The target is a Mom-like DNA modification protein. Its binding site combines a helical surface with neighboring strands and loops, where hydrophobic patches lie among positively charged side chains.

Target sequence: MIIKEIDKKTSHDFILNKHYAQRLPSISWCFGLFINDSLEGVLTIGKPASNSLCDGVCGVEYKSFVYELNRLIVNEGLPKNTLSFFVSSVLRNLKKENLIIVSYADEGAGHQGYIYQATNFLYTGKTKERTDKYTESGKHSRHYDDKNSHLRKFRSSKHRYIYFTGKMKKVFLKNLKYETQAYPKGENGRYVLGERLRDKMLNKNTGEIFYQ

The starting design is a 93-residue minibinder: MKFEDLFEFFEGADVFFFGDDYPAAAYTKDNAVIIFKEKDDKLYAFIKKVKSKEEKEEKIEKIRKAMQNAQLGELTEEDIELLEDADEKKELN

This is the structural model for those sequences.
Amino acid sequence: MIIKEIDKKTSHDFILNKHYAQRLPSISWCFGLFINDSLEGVLTIGKPASNSLCDGVCGVEYKSFVYELNRLIVNEGLPKNTLSFFVSSVLRNLKKENLIIVSYADEGAGHQGYIYQATNFLYTGKTKERTDKYTESGKHSRHYDDKNSHLRKFRSSKHRYIYFTGKMKKVFLKNLKYETQAYPKGENGRYVLGERLRDKMLNKNTGEIFYQ
Amino acid sequence: MKFEDLFEFFEGADVFFFGDDYPAAAYTKDNAVIIFKEKDDKLYAFIKKVKSKEEKEEKIEKIRKAMQNAQLGELTEEDIELLEDADEKKELN
Repeated sequence: MIIKEIDKKTSHDFILNKHYAQRLPSISWCFGLFINDSLEGVLTIGKPASNSLCDGVCGVEYKSFVYELNRLIVNEGLPKNTLSFFVSSVLRNLKKENLIIVSYADEGAGHQGYIYQATNFLYTGKTKERTDKYTESGKHSRHYDDKNSHLRKFRSSKHRYIYFTGKMKKVFLKNLKYETQAYPKGENGRYVLGERLRDKMLNKNTGEIFYQ
Repeated sequence: MKFEDLFEFFEGADVFFFGDDYPAAAYTKDNAVIIFKEKDDKLYAFIKKVKSKEEKEEKIEKIRKAMQNAQLGELTEEDIELLEDADEKKELN
């Protein structure tokens, strides 16, 4: 197993091969996971799209050090713990850089960010839930927004994890604006075959929150 | 032995953490804790048996915090005593 920096084109080809319609991330660094000389995974780190995130982590003075771990994509069937080891190897490769690395784990799929816990990220709580317009899937599809115009579907919140690198890591820690918290408890991948996850819904006319 | 060579110790581990001067800690299937220390381009292993599930759970949380303190440059003498408390100590080639 070899982890090394790769060029952007290689990372783009791997990302698009997995998800053809995927938007390509901002890339400042990208790394490949190699097994028997085969590229089996890609990790990318780049500037966040959100200026408010960059300003808000450790203050505006440190916004230029803020980066996001924005892609972590691996092939199926890899050995146990490969993903956490890949992340750790990348972070060790970057220890010479002064970085504020932000990573998110999606709560809605039951993921608690075990990878970021195993690699000793600071946990700083959940992002605020947001709502989208609700559309029914199926043969009547998204064109029927008018009949459901009063309904909103909540997007899942995300667990925010932060990792500091380089000689400035104590300065970053001192200026961190988010409260560090104990890691959230929960089982990863609690999806049970045949069990449908219920959508959290808002009726914006009544203010009622319900599950369907 | 380099950090990349530690994967063979983690492939079967139930719980593990990564750090800086203590690059890794792993819990084995036989209720042992292995904590790795990197010094002068060498790896050392500190191996401790754990007697119960309750002791394991308490030790996991303390080790995780000590490893995080090491990564942040906030390692204390108490943290070092915890991480190096072992039944067997080995230099790895």

Every structure and outcome here comes from computational prediction, and none is measured. Each mutant is built on and compared with the best design so far, initially the starting design.

Is the mutant with D14G, R64Q and E74D a downgrade? In the binder, strand residue D14 forms a salt bridge with target K80, helical R64 rests against target Y183, and loop residue E74 grazes target K170. Yes, it is a large predicted downgrade. Q64 gains a hydrogen bond to the target's Q117 backbone and D74 pairs with target K170, but G14 loses the salt bridge. That loss, plus glycine's flexibility in a strand, may outweigh the gains.

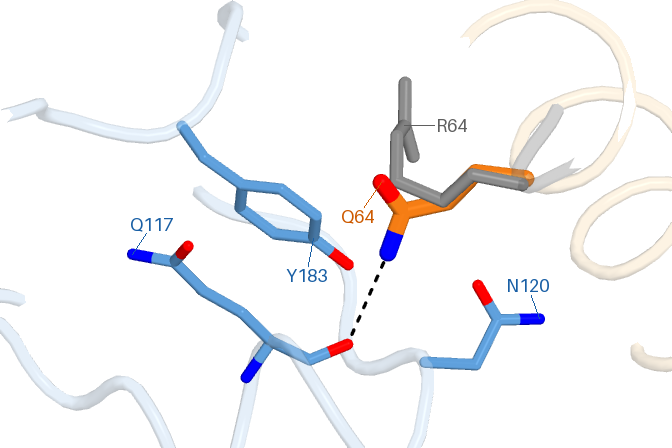
R64Q beside target Q117, N120 and Y183, with the old side chain gray, the new one orange and target residues blue. In every panel, a dashed line is a polar contact in that particular model; the description keeps to bonds found in a majority of the models.

Should E4S, F18R and E74R together be avoided? All three original residues make only light contact: helical E4 with target F85, strand residue F18 with target S88 and N120, and E74 with target K170. Yes, predicted binding drops sharply. R18 leans against target N120, while R74 finds no lasting partner. Adding positive charge near an already positive surface is a plausible cause.

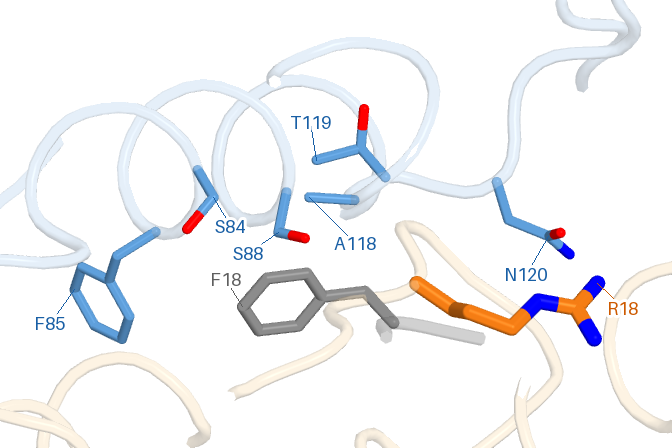
F18R with target F85, S88 and N120.

Do A13L, V15A and F17Y make a better or a worse binder? The backbone of loop residue A13 hydrogen-bonds to target K80 and N81, while strand residues V15 and F17 brush target Y114 and A118, respectively. The prediction is a worse binder. A15 gains contact with target N81, but L13 loses the K80 bond and binder D20 loses its salt bridge to target K169. The changes may disturb how the first strand sits.

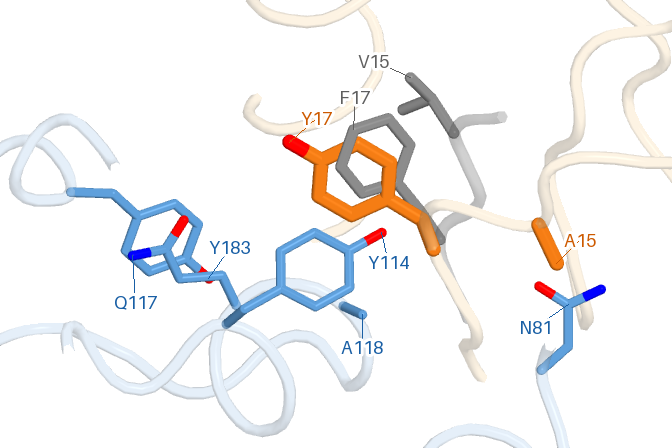
F17Y and V15A with target N81, Y114 and A118.

Should we consider F18E with E74P a step down? F18 sits lightly against target S88 and N120, as E74 does against target K170. Yes, modelled binding is weaker. Those light contacts persist, and binder Q71 loses its backbone hydrogen bond to target K169. The contacts explain little here.

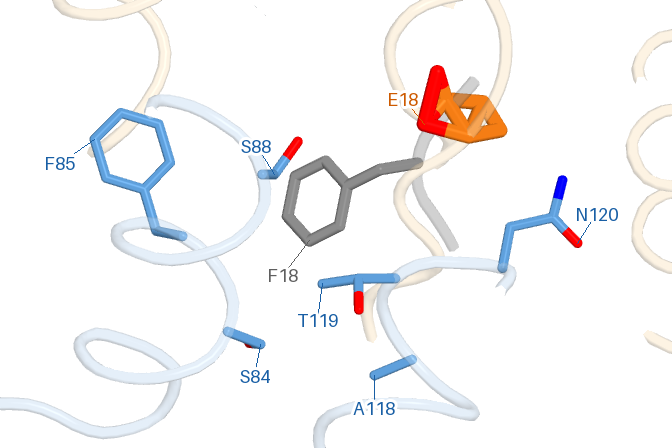
F18E with target S88, T119 and N120.

Are E11Q, E38W and G73Y a combination to avoid? Helical E11 has no regular partner, strand residue E38 pairs with target R92, and the loop backbone at G73 hydrogen-bonds to target K170. Not necessarily: the predicted effect is neutral, and the starting design stays. W38 and Y73 lose those links, while Q11 meets target P79 and binder F17 meets target T119. Gains and losses may cancel.

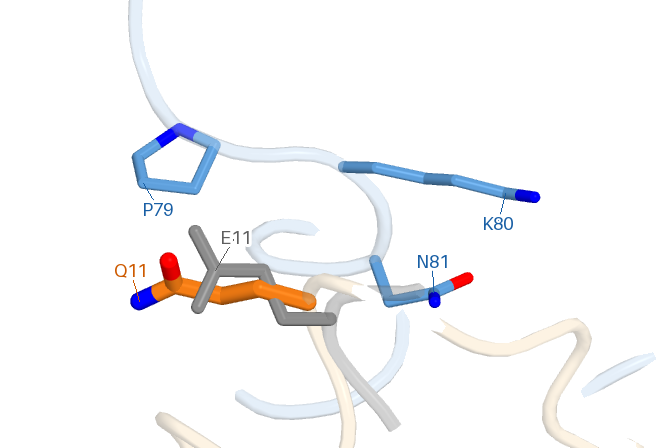
E11Q with target P79, K80 and N81.

Is the binder better or worse with F3W, A13Y and Q71E? F3, in the first helix, lies against target F85 and R92, and A13 bonds to target K80 and N81. Q71, in the second helix, contacts target Y163, F164 and K169. It is predicted to be far worse. W3 keeps its partners and adds a hydrogen bond to target S89, but Y13 loses the K80 bond and E71 disengages. Losing the glutamine's contacts is a likely contributor.

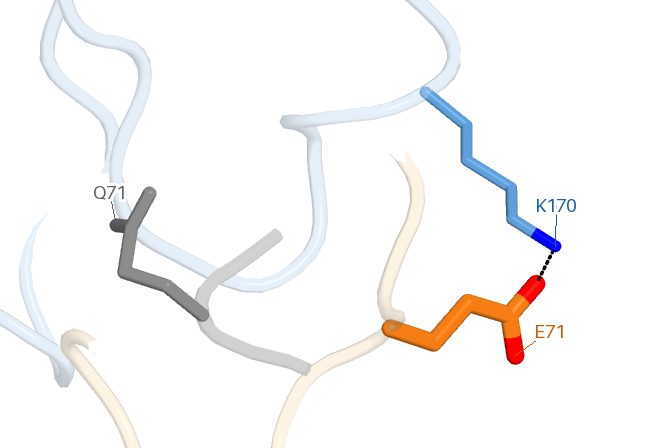
Q71E near target K170, with the old binder laid onto the new pose.

Do F10L, F18K and L72K amount to a downgrade? The helical backbone at F10 bonds to target N81, F18 grazes target S88 and N120, and L72 in the second helix skims the target patch around L122 and F164. Yes, expected binding falls. L10 keeps the backbone bond, K18 meets target N120 and K72 meets target L122. Trading hydrophobic side chains for lysines probably suits these partly nonpolar surroundings poorly.

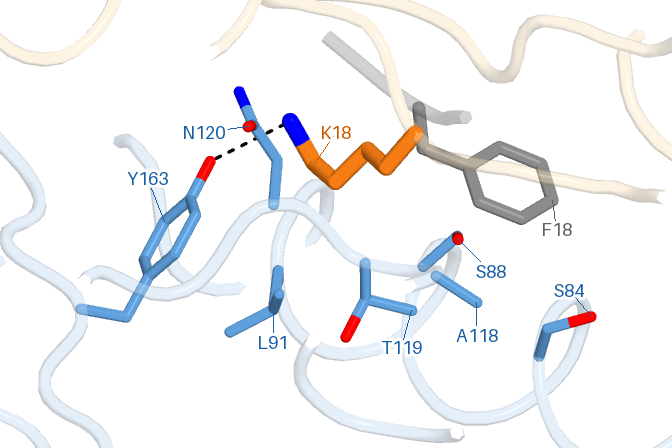
F18K with target S88, A118, T119 and N120.

Should we steer clear of F3I with E38A? F3 rests on target F85 and R92, and E38 forms a salt bridge with that same arginine. Yes, computed binding falls steeply. Neither replacement holds on to the target, although binder E4 picks up both partners. Since an earlier mutant tolerates losing the E38 bridge, suspicion falls mainly on the missing aromatic ring.

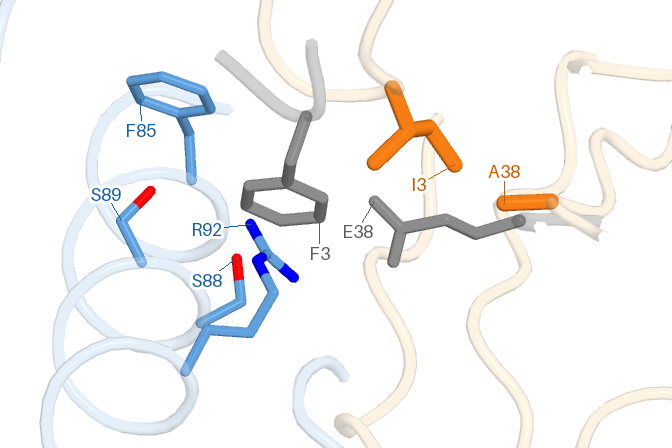
F3I and E38A with target F85 and R92.

Do D14S and A86P help or hurt? D14 pairs with target K80, while loop residue A86 has no consistent contact. They hurt predicted binding. Neither new residue engages the target, and the salt bridge from binder D20 to target K169 also disappears. Lost charge pairing may be responsible, though proline could also affect the fold.

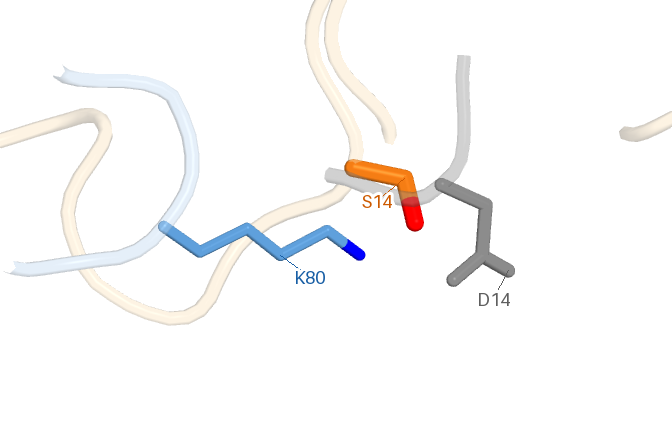
D14S with target K80.

Is the mutant carrying F7L, D14S and K90E a step backward? F7, in the first helix, nestles among target M1, P79, N81, T82 and F85. D14 pairs with target K80, and strand residue K90 has no stable partner. Yes, the prediction is a large step backward. L7 no longer reaches target P79 or T82, and neither S14 nor E90 engages. Reduced packing likely compounds the missing salt bridge.

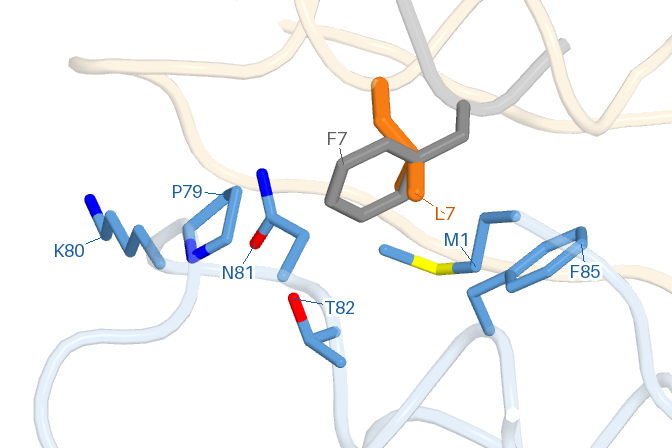
F7L with target M1, P79, T82 and F85.

Should F7Y with A13G be avoided? F7 occupies the target patch around P79 and F85, and the A13 backbone bonds to target K80 and N81. Yes, modelled binding drops. Y7 loses target N81 and T82, while G13 keeps only the N81 bond. The added hydroxyl may fit poorly, or glycine may loosen the loop.

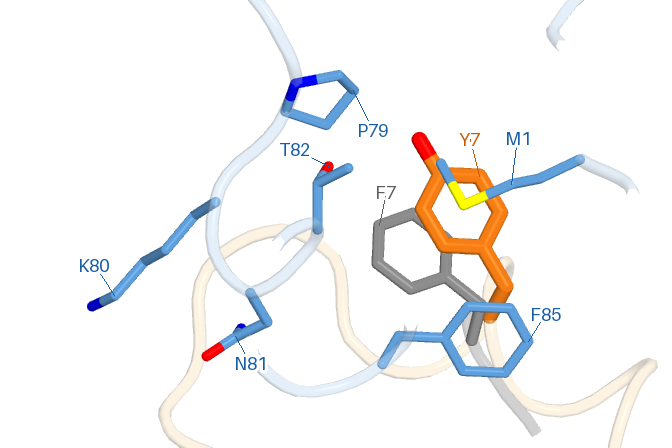
F7Y with target P79, N81, T82 and F85.

Do F3G and V15F give a stronger or a weaker binder? F3 lies against target F85 and R92, and V15 grazes target Y114. The computed result is a much weaker binder. G3 only brushes target M1 and F85, and F15 finds no partner. Glycine removes the ring and tends to destabilize helices, either of which could matter.

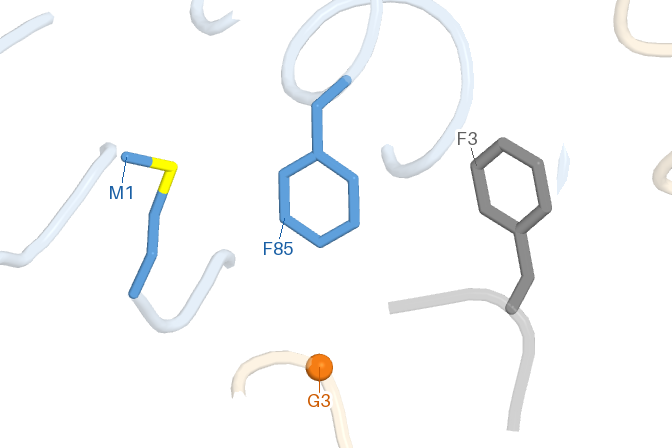
F3G near target M1 and F85, with the old binder laid onto the new pose.

Does F7V with D14W count as a downgrade? F7 contacts the target patch that includes P79 and T82, and D14 pairs with target K80. Yes, it is a large predicted downgrade. The binder shifts position, V7 loses target P79 and T82, and W14 merely skims target S84 and A118. The added bulk apparently cannot replace the lost packing and charge pair.

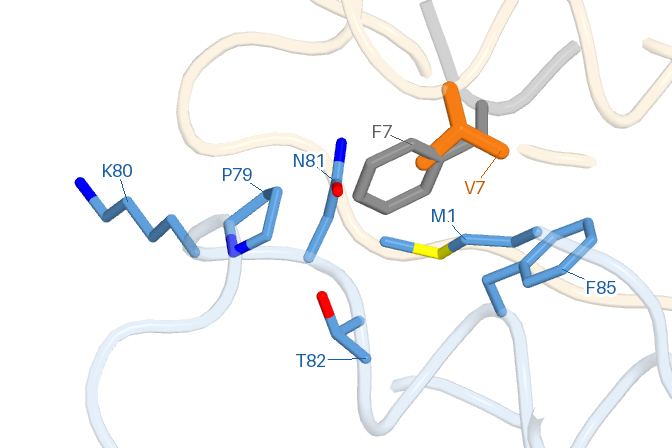
F7V with target M1, P79, T82 and F85.

Should we avoid F16M, D20E and L72W together? Strand residue F16 rests on target A118, loop residue D20 links to target R92 and K169, and L72 skims the target patch around L122 and F164. No, predicted binding improves, making this the best design so far. W72 settles against target L122, Y163 and F164 and hydrogen-bonds to the target's N120 backbone. E20 keeps the salt bridge to target K169 and bonds to target Y163, while M16 only grazes target A118. The large indole ring probably fills space that leucine leaves open, though its contribution is not isolated.

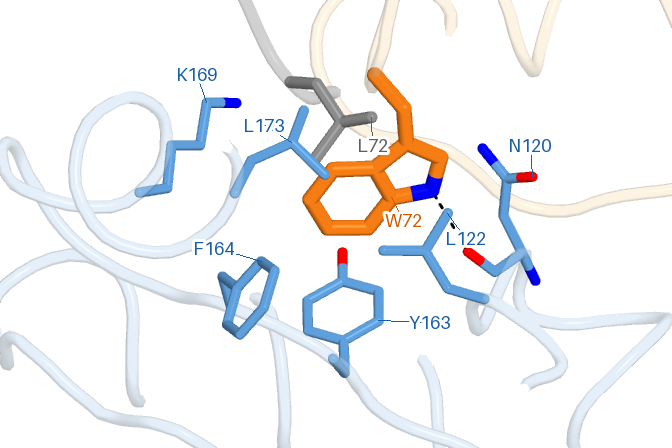
L72W with target N120, L122, Y163 and F164.

Do E11S and P23H make this design better or worse? In it, E11 lies against target P79, and strand residue P23 brushes target R92. It is predicted to be better, so both changes carry forward. S11 lightly touches target P79, K80 and N81, and H23 still brushes target R92. Binder Q68 gains a hydrogen bond to target Y183, while E20 loses its bond to target Y163. These contacts offer no clear explanation.

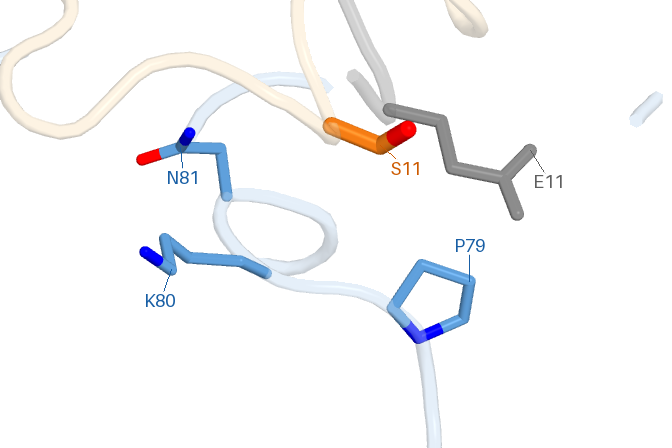
E11S with target P79, K80 and N81.

Is A13D with W72I a downgrade from the best design so far? The A13 backbone bonds to target N81, and W72 engages target N120, L122, Y163 and F164. Yes, expected binding declines. D13 only grazes target K80, and I72 exchanges the tryptophan's partners for target L173. This fits a need for a large ring at binder position 72, although A13D may share the blame.

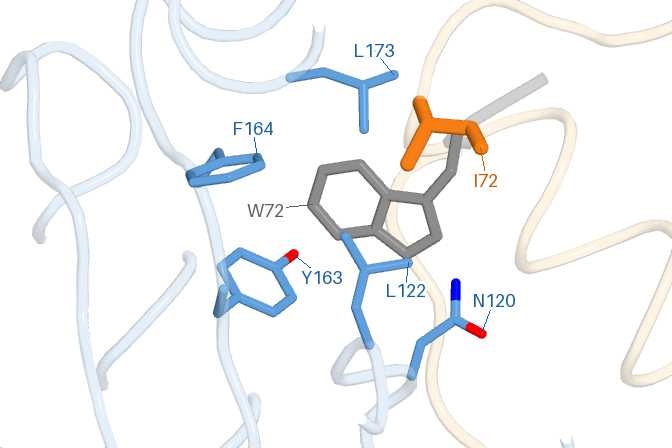
W72I with target N120, L122, Y163, F164 and L173.

The best design overall carries E11S, F16M, D20E, P23H and L72W: MKFEDLFEFFSGADVMFFGEDYHAAAYTKDNAVIIFKEKDDKLYAFIKKVKSKEEKEEKIEKIRKAMQNAQWGELTEEDIELLEDADEKKELN

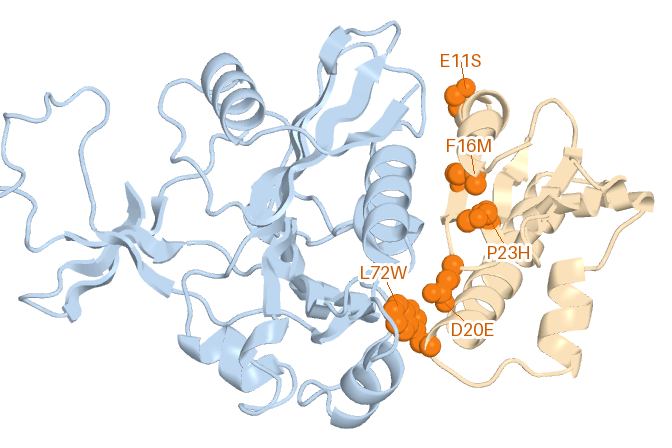
The final complex, with the target pale blue, the binder pale orange and side chains that differ from the start as orange spheres.

What does this target want from a binder? Every mutant combines changes, so individual preferences are inferences. The predictions favor phenylalanine at binder positions 3 and 7, around target F85, and tryptophan at position 72, against target L122, Y163 and F164. They also favor keeping F18, which in the final model rests against target S84, F85, S88 and T119 and forms a backbone hydrogen bond with target A118.

Around those rings, the predictions favor acidic residues at binder positions 14 and 20, facing target K80 and K169, and glutamine at 71, hydrogen-bonding to target N120 and Y163. They argue against replacing binder F3 or F7, even with the other aromatics tried, and against putting a charge at position 18, altering A13 or giving up the D14 salt bridge.